Interviewer: What is the target?

Designer: A DUF4258 domain-containing protein from Pseudomonadota, possibly just one domain of it. The site spans a helix, neighboring strands and loops, with hydrophobic side chains bordered by charged ones. All structures and binding effects here are computed, not measured.

Interviewer: The target sequence is: MSERGVSFEDVVFALQSGGLLDDLVHPNKERYPNQRIFVVRIDDYAWLVPYVEDDKAFFLKTIIPSRKATKEYLRG

The starting design, a 94-residue minibinder, is: MNKMERAKKYFKKIVRKLLESSESEVDERAAEELLDLLENDSIAEAAERVKGSPELQKVFYAGKKLARKEASEEEASGLRGLGAAVIIPMGSSQ

Co-folded model of the target and the binder:
Amino acid sequence: MSERGVSFEDVVFALQSGGLLDDLVHPNKERYPNQRIFVVRIDDYAWLVPYVEDDKAFFLKTIIPSRKATKEYLRG
Amino acid sequence: MNKMERAKKYFKKIVRKLLESSESEVDERAAEELLDLLENDSIAEAAERVKGSPELQKVFYAGKKLARKEASEEEASGLRGLGAAVIIPMGSSQ
């Protein structure tokens, strides 16, 4: 069981409920040159969701809790 | 207005543009249905309907393609989120 229990379904629900905070280019371009990251609000916390988009579909890769993003996007 | 609400508003404008374009290959009835869903239903409800309809999917993709030519970075960012919310992603665990 994950530490926070956040699933990809939770991410999709958050996106459908207005929880998209930002959409960033992946900072590790050497390892992940074609990935972007959604910043998503779930339960008053910000999660980083690396993904790849092709012409027809989105592929969410993982879900990472972020204290830094929580402070940056949800706080003062 | 949150980012997804702005994206939805912008995407409705794109779909209207598809309907008005003689170049568009989209099914007019499907485009009108998508507009109605975006106007009157939650994003979750719209996503369920789109997944069940190849015609609505075609309109959605045509709209994404048109938007890529015109959207500002902020609009494009919102549309990527809307796209993910509407088209269920396959979170591969390989």

What do p.Ala47Gly and p.Gly81Gln do?

Designer: They are predicted to be deleterious. Binder Ala47 in helix 3 grazes target Gln16, and Gly81 in helix 5 grazes target Leu20 and Phe38. The variant has no reliable pose. Glycine may loosen helix 3, or glutamine may crowd the interface.

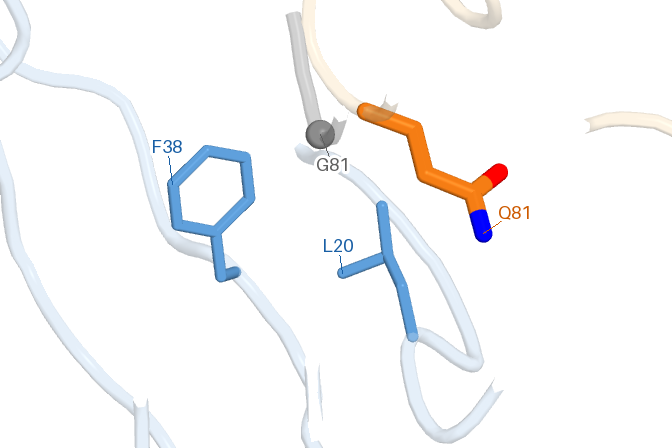
The p.Gly81Gln substitution near target Leu20 and Phe38, with the old side chain gray, the new one orange and target residues blue. Only one of the repeated predictions is pictured each time, with dashes for its possible hydrogen bonds; the discussion ignores those that don't recur across predictions.

Interviewer: What about p.Lys3Ala with p.Ser92Ala?

Designer: This pair is predicted to destabilize the complex, leaving its arrangement uncertain. Binder Lys3 in helix 1 rests on target Leu20, which alanine may be too short to reach. Ser92 in helix 5 has no steady contact to lose.

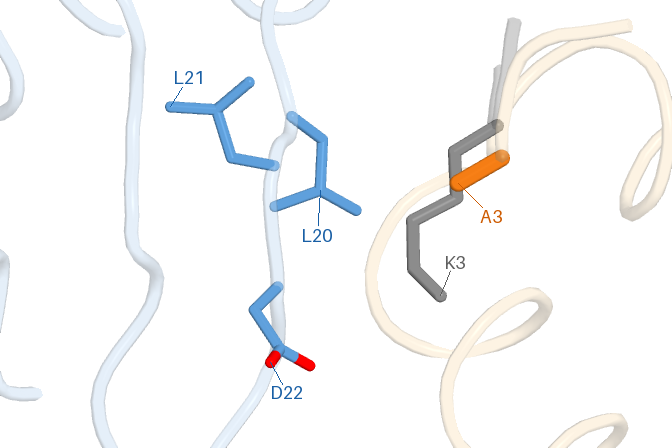
The p.Lys3Ala substitution with target Leu20, Leu21 and Asp22.

Interviewer: And p.Arg80His with p.Met90Tyr?

Designer: They are predicted to be damaging, with no convincing pose. In helix 5, binder Met90 makes no lasting contact, but Arg80 forms a salt bridge with target Asp23 and lies against Phe58 and the like-charged Arg36. Histidine, shorter and mostly uncharged, probably cannot replace it.

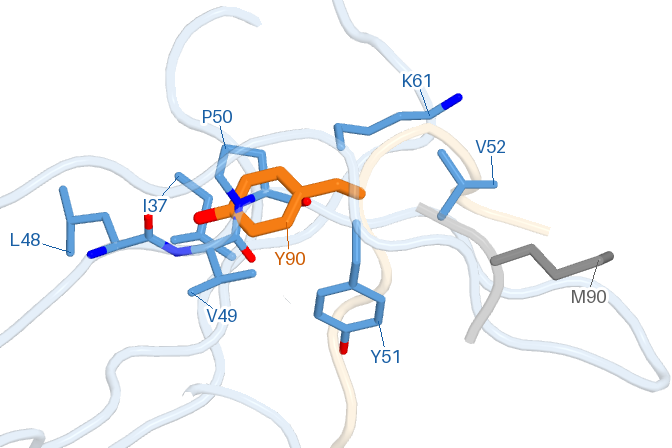
The p.Met90Tyr substitution overlaid on the earlier pose, near target Pro50, Tyr51 and Val52.

Interviewer: How do p.Ala44Lys and p.Ala84Asn fare?

Designer: The design is predicted to be deleterious and cannot be placed confidently. Binder Ala44 in helix 3 meets target Gln16, while Ala84 in helix 5 nestles against target Phe38 and Phe58. Larger, polar replacements may not fit there.

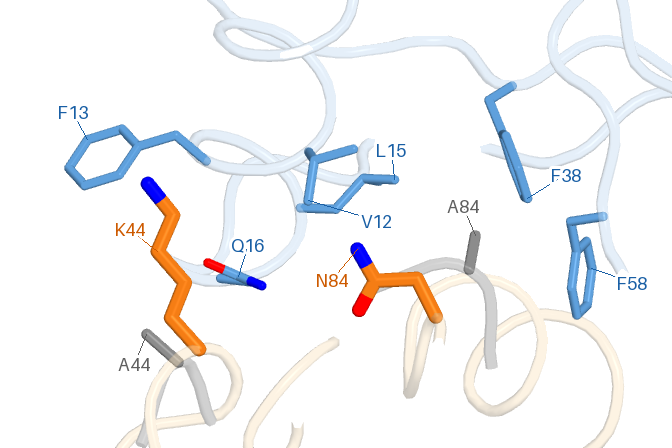
The p.Ala84Asn and p.Ala44Lys substitutions overlaid on the earlier pose, with target Gln16, Phe38 and Phe58.

Interviewer: Suppose we take p.Lys3Arg and p.Arg80Phe?

Designer: That is predicted to destabilize the complex, and no clear pose emerges. Binder position 3 keeps a long, positive side chain, but phenylalanine at 80 cannot form the salt bridge to target Asp23, the likelier problem.

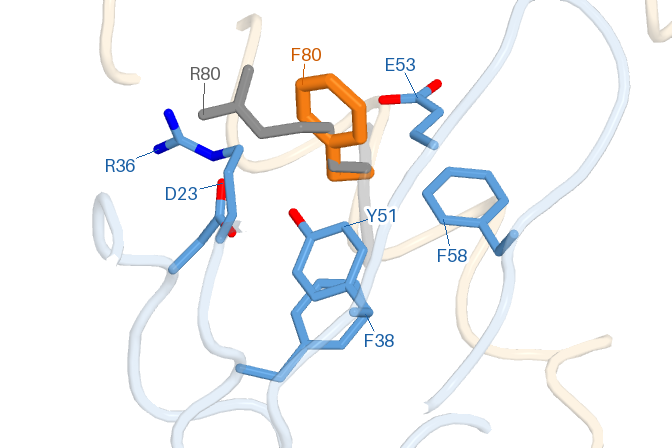
The p.Arg80Phe substitution overlaid on the earlier pose, with target Asp23, Arg36 and Phe58.

Interviewer: What happens with p.Lys3Met and p.Tyr61Lys?

Designer: Together they are predicted to be damaging, and the placement is unresolved. Binder Tyr61 in helix 4 leans on target Lys56 and hydrogen bonds to its backbone. Lysine would remove the ring and bring like charges together, which could mask any effect of Met3.

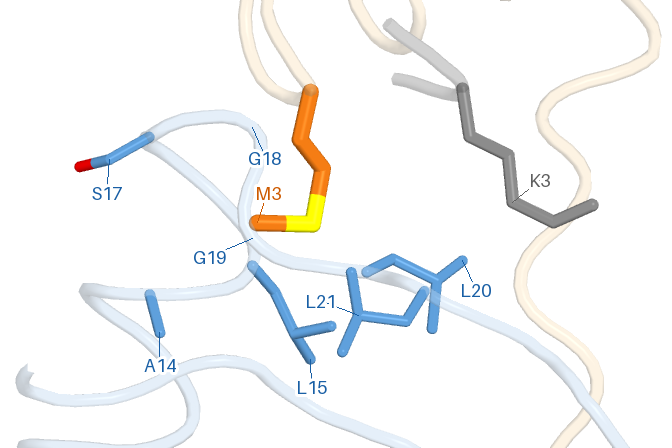
The p.Lys3Met substitution overlaid on the earlier pose, near target Gly18, Gly19 and Leu20.

Interviewer: And p.Asn2Gln with p.Arg80Leu?

Designer: These are predicted to be deleterious, again without a dependable pose. Binder Asn2, in a loop, only brushes target Gly18. Leucine at 80 offers hydrophobic surface but no charge for target Asp23.

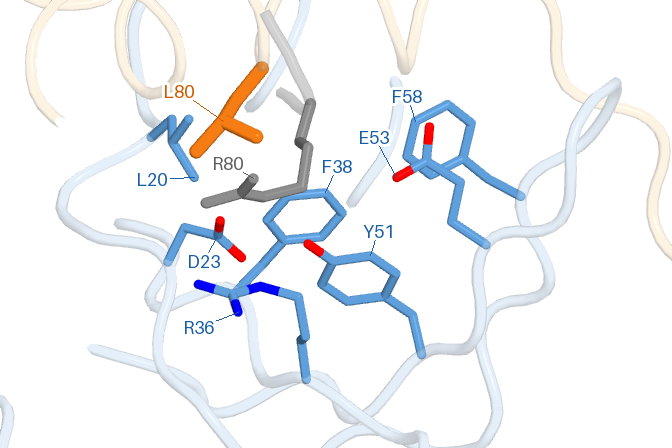
The p.Arg80Leu substitution overlaid on the earlier pose, with target Asp23, Arg36 and Phe38.

Interviewer: What do p.Ile88Leu and p.Ser92Met do?

Designer: They are predicted to be strongly beneficial, giving the best design so far. In helix 5, binder Ile88 hardly reaches target Val12, whereas leucine settles against Val12, Phe58 and Leu60. Met92 adds packing on target Phe8 and Val12 where serine has none. Binder Ile87 also gains contact with target Phe58 as Arg80 loses it. Covering this hydrophobic patch plausibly explains the gain, though I cannot divide the credit. Both substitutions carry forward.

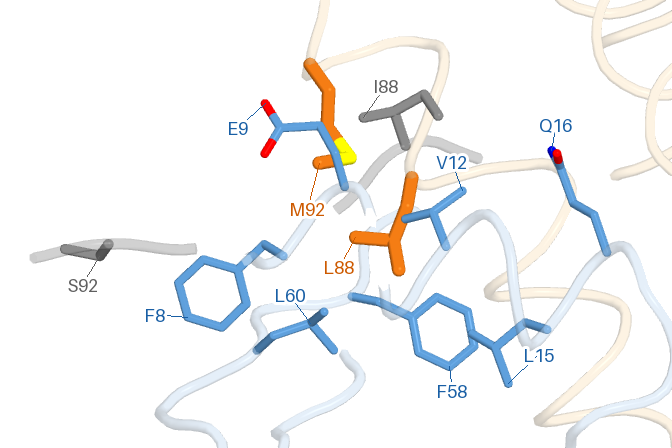
The p.Ile88Leu and p.Ser92Met substitutions with target Phe8, Val12, Phe58 and Leu60.

Interviewer: From there, what about p.Ile43Leu and p.Glu73Asp?

Designer: They are predicted to be neutral and are not kept. Leucine at binder position 43, in helix 3, lies against target Gln16 as isoleucine does. In helix 5, the shorter Asp73 loses glutamate's salt bridge to target Arg36, suggesting that bridge is dispensable.

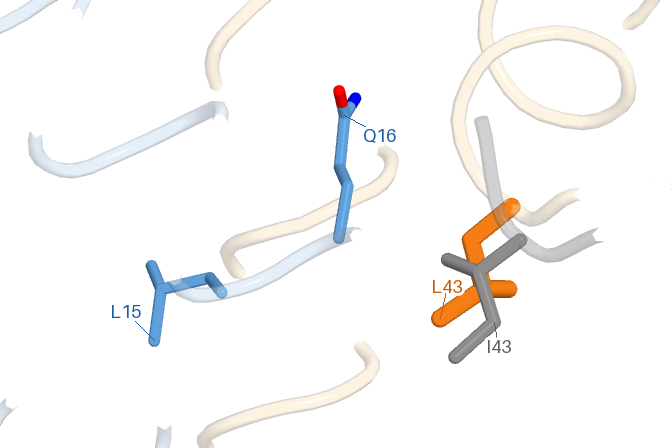
The p.Ile43Leu substitution with target Leu15 and Gln16.

Interviewer: And p.Arg80Lys with p.Leu88Lys?

Designer: These are predicted to destabilize the complex severely, with no trustworthy pose. Binder Lys88 would put a charge against the hydrophobic target residues Val12, Phe58 and Leu60. That could suffice, so whether lysine can replace Arg80 opposite target Asp23 stays open.

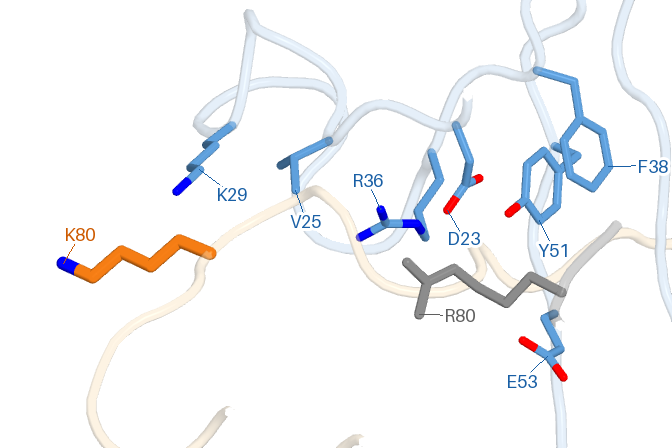
The p.Arg80Lys substitution overlaid on the earlier pose, with target Asp23, Arg36 and Glu53.

Interviewer: How about p.Arg80Val and p.Pro89Tyr?

Designer: The pair is predicted to be highly damaging, and the pose becomes uncertain. Valine at binder position 80 cannot pair with target Asp23. Tyrosine may also be too bulky where binder Pro89, in helix 5, touches target Val12.

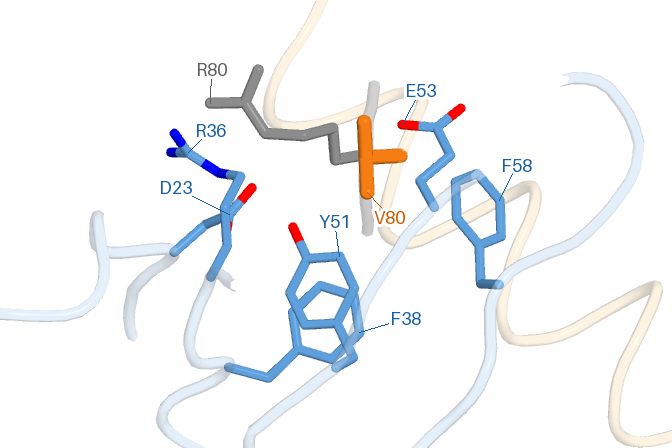
The p.Arg80Val substitution with target Asp23, Arg36 and Phe58.

Interviewer: What comes of p.Met4Phe and p.Leu88Trp?

Designer: They are predicted to be strongly deleterious, with no settled placement. Binder Met4 in helix 1 contacts target Leu20, and Leu88 fits among target Val12, Phe58 and Leu60. Both replacements stay hydrophobic, so I suspect their rigid rings are the wrong size or shape.

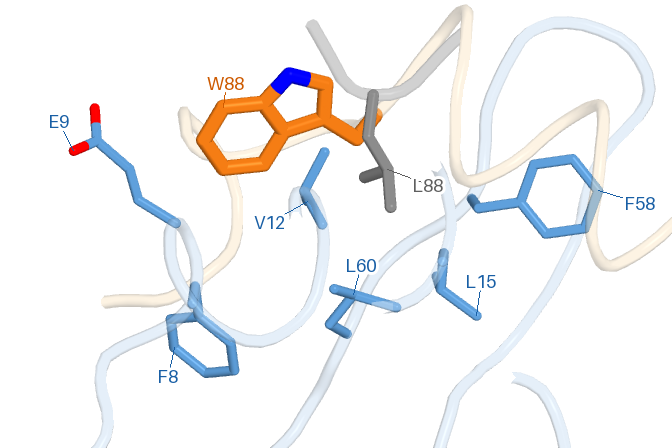
The p.Leu88Trp substitution with target Val12, Phe58 and Leu60.

Interviewer: And p.Ile43Asn with p.Ile87Thr?

Designer: This design is predicted to destabilize the complex greatly and has no reliable pose. Binder Ile43 rests on target Gln16, and Ile87 on target Phe58. Smaller, more polar side chains probably cover those surfaces poorly.

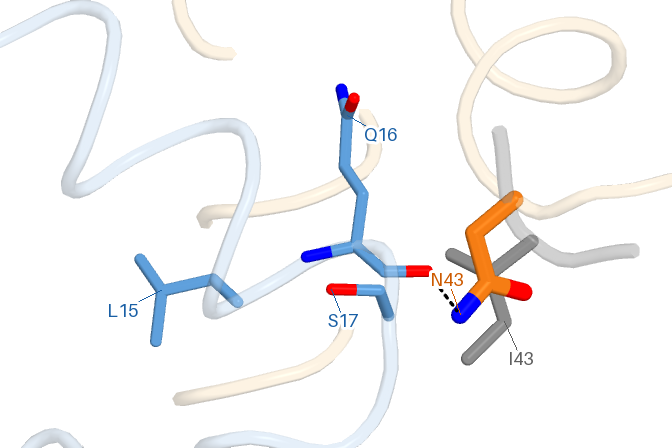
The p.Ile43Asn substitution with target Leu15, Gln16 and Ser17.

Interviewer: What about p.Gly83Tyr and p.Ala85Gln, both in helix 5?

Designer: They are predicted to be very damaging, despite added contacts. Binder Tyr83 lies against target Phe58, which glycine only skims. Gln85 keeps alanine's packing on target Leu15 and Gln16 and its backbone hydrogen bond to Gln16, adding one to the Leu15 backbone. Binder Lys64 and Ile87 gain contacts too. However, binder Lys3 and Met4 leave target Leu20, and Ile43 leaves target Gln16. The extra bulk may pry that side away.

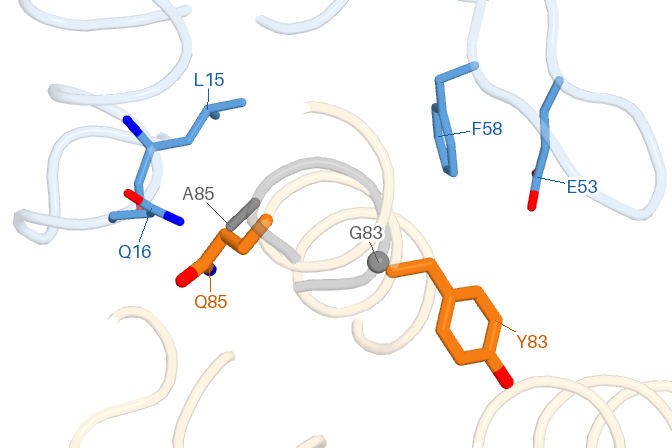
The p.Ala85Gln and p.Gly83Tyr substitutions with target Leu15, Gln16 and Phe58.

Interviewer: How do p.Glu73Ile and p.Met92Arg fare?

Designer: They are predicted to be strongly deleterious. The binder shifts, and neither new residue holds a contact. The bridge to target Arg36 disappears, but the neutral Asp73 design lacks it too. Losing methionine's packing on target Phe8 and Val12 therefore seems the greater cost.

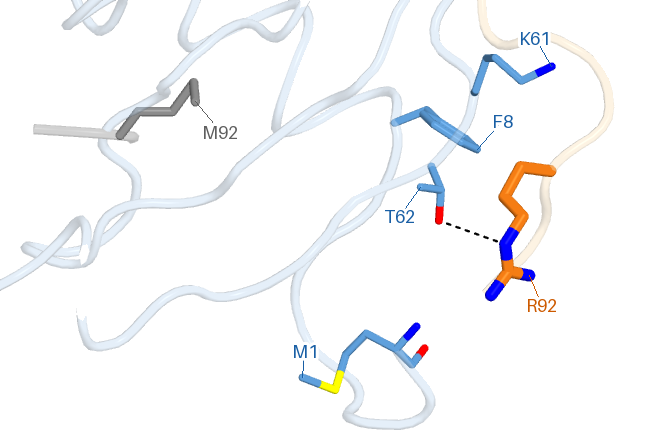
The p.Met92Arg substitution, with the old binder laid onto the new pose, near target Phe8, Lys61 and Thr62.

Interviewer: What do p.Lys3Met and p.Lys64Arg do together?

Designer: They are predicted to stabilize the complex, and both carry forward in the best design so far. Binder Met3 lies against target Leu20 and Asp22, as lysine does. In helix 4, Arg64 keeps lysine's salt bridge to target Glu53, adds hydrogen bonds to the Asp54 and Asp55 backbones, and touches Phe58. Binder Ser77, Arg80 and Ile87 gain packing on target Asp23, Glu53 and Lys56, respectively. Arginine's broad, hydrogen-donating tip likely suits this acidic turn, though its effect is not isolated.

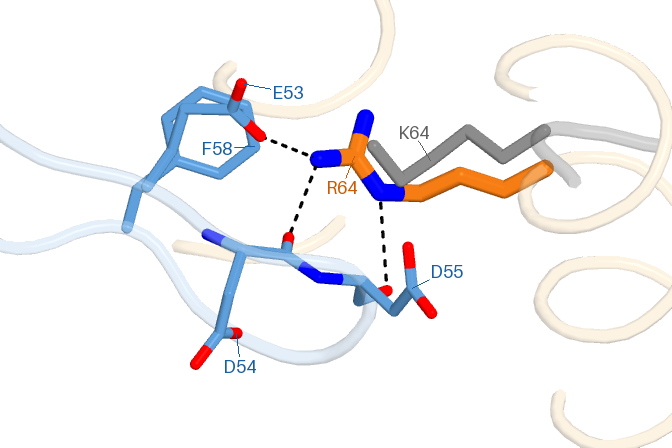
The p.Lys64Arg substitution with target Glu53, Asp54, Asp55 and Phe58.

Interviewer: And p.Ile43Val with p.Tyr61Leu?

Designer: These are predicted to be highly damaging. Binder Val43 still meets target Gln16, but Leu61 loses tyrosine's packing and hydrogen bond at target Lys56. The pose shifts, separating binder Met4 from target Leu20 and Met92 from target Glu9. Tyrosine may help fix the binder's orientation.

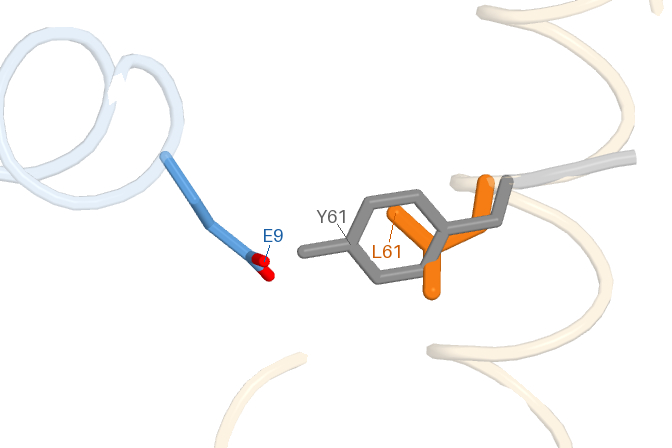
The p.Tyr61Leu substitution, with the old binder laid onto the new pose, near target Glu9.

Interviewer: What about p.Ser77Arg and p.Gly83Ala?

Designer: They are predicted to be tolerated, with no clear gain, and are not kept. In helix 5, binder position 77 trades a hydrogen bond to target Asp23 for a salt bridge to Asp22. Ala83 reaches target Phe58, while binder Ile87 loses target Lys56. The changes may roughly cancel.

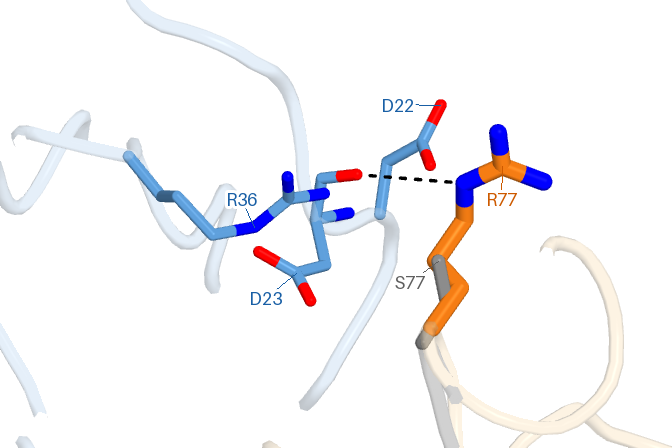
The p.Ser77Arg substitution with target Asp22, Asp23 and Arg36.

Interviewer: And p.Met3His with p.Tyr61Arg?

Designer: The pair is predicted to destabilize the complex sharply. Binder His3 only grazes target Leu20 and loses Asp22, while Arg61 gives up tyrosine's hold on target Lys56. As the pose shifts, binder Arg64, Ser77 and Arg80 also lose contacts. Either substitution could contribute, though every design replacing Tyr61 is predicted to fare worse.

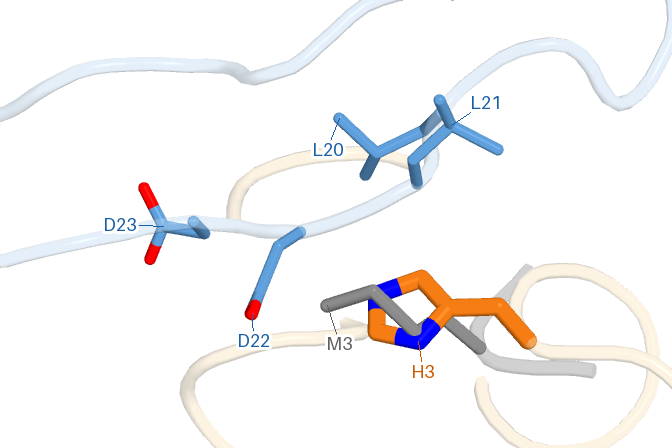
The p.Met3His substitution with target Leu20, Leu21, Asp22 and Asp23.

Interviewer: Which design is best overall?

Designer: The one carrying p.Lys3Met, p.Lys64Arg, p.Ile88Leu and p.Ser92Met. It is predicted to be highly advantageous over the start, with a confidently modelled interface.

Its sequence is: MNMMERAKKYFKKIVRKLLESSESEVDERAAEELLDLLENDSIAEAAERVKGSPELQKVFYAGRKLARKEASEEEASGLRGLGAAVILPMGMSQ

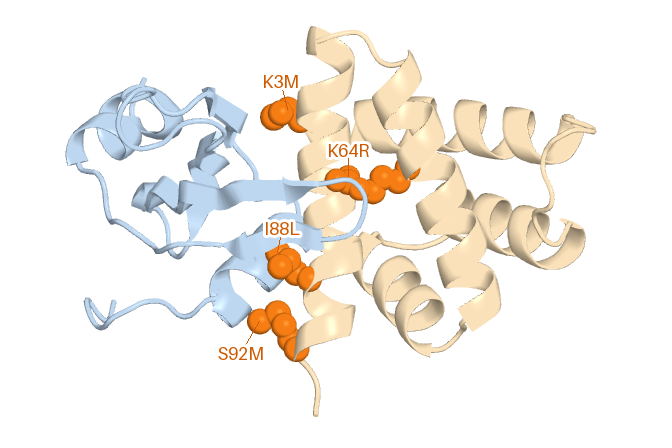
The final complex, with the target pale blue, the binder pale orange and side chains that differ from the start as orange spheres.

Interviewer: What does this target want from a binder?

Designer: The predictions favor medium-sized hydrophobic side chains over target Phe8, Val12, Phe58 and Leu60, supplied by binder Ile87, Leu88, Pro89 and Met92. They favor small residues at binder positions 44, 84 and 85, isoleucine or leucine at 43 against target Gln16, and methionines at 3 and 4 against target Leu20.

Around the edge, they favor binder Arg80 opposite target Asp23, Arg64 and Arg68 along target Glu53 to Asp55, and Tyr61 against target Lys56. The salt bridge from binder Glu73 appears optional.

Because the substitutions come in pairs, these individual preferences are inferences. The predictions argue against charge at binder positions 88 and 92, bulky replacements in the tightly packed stretch of helix 5, and giving up Tyr61 or Arg80.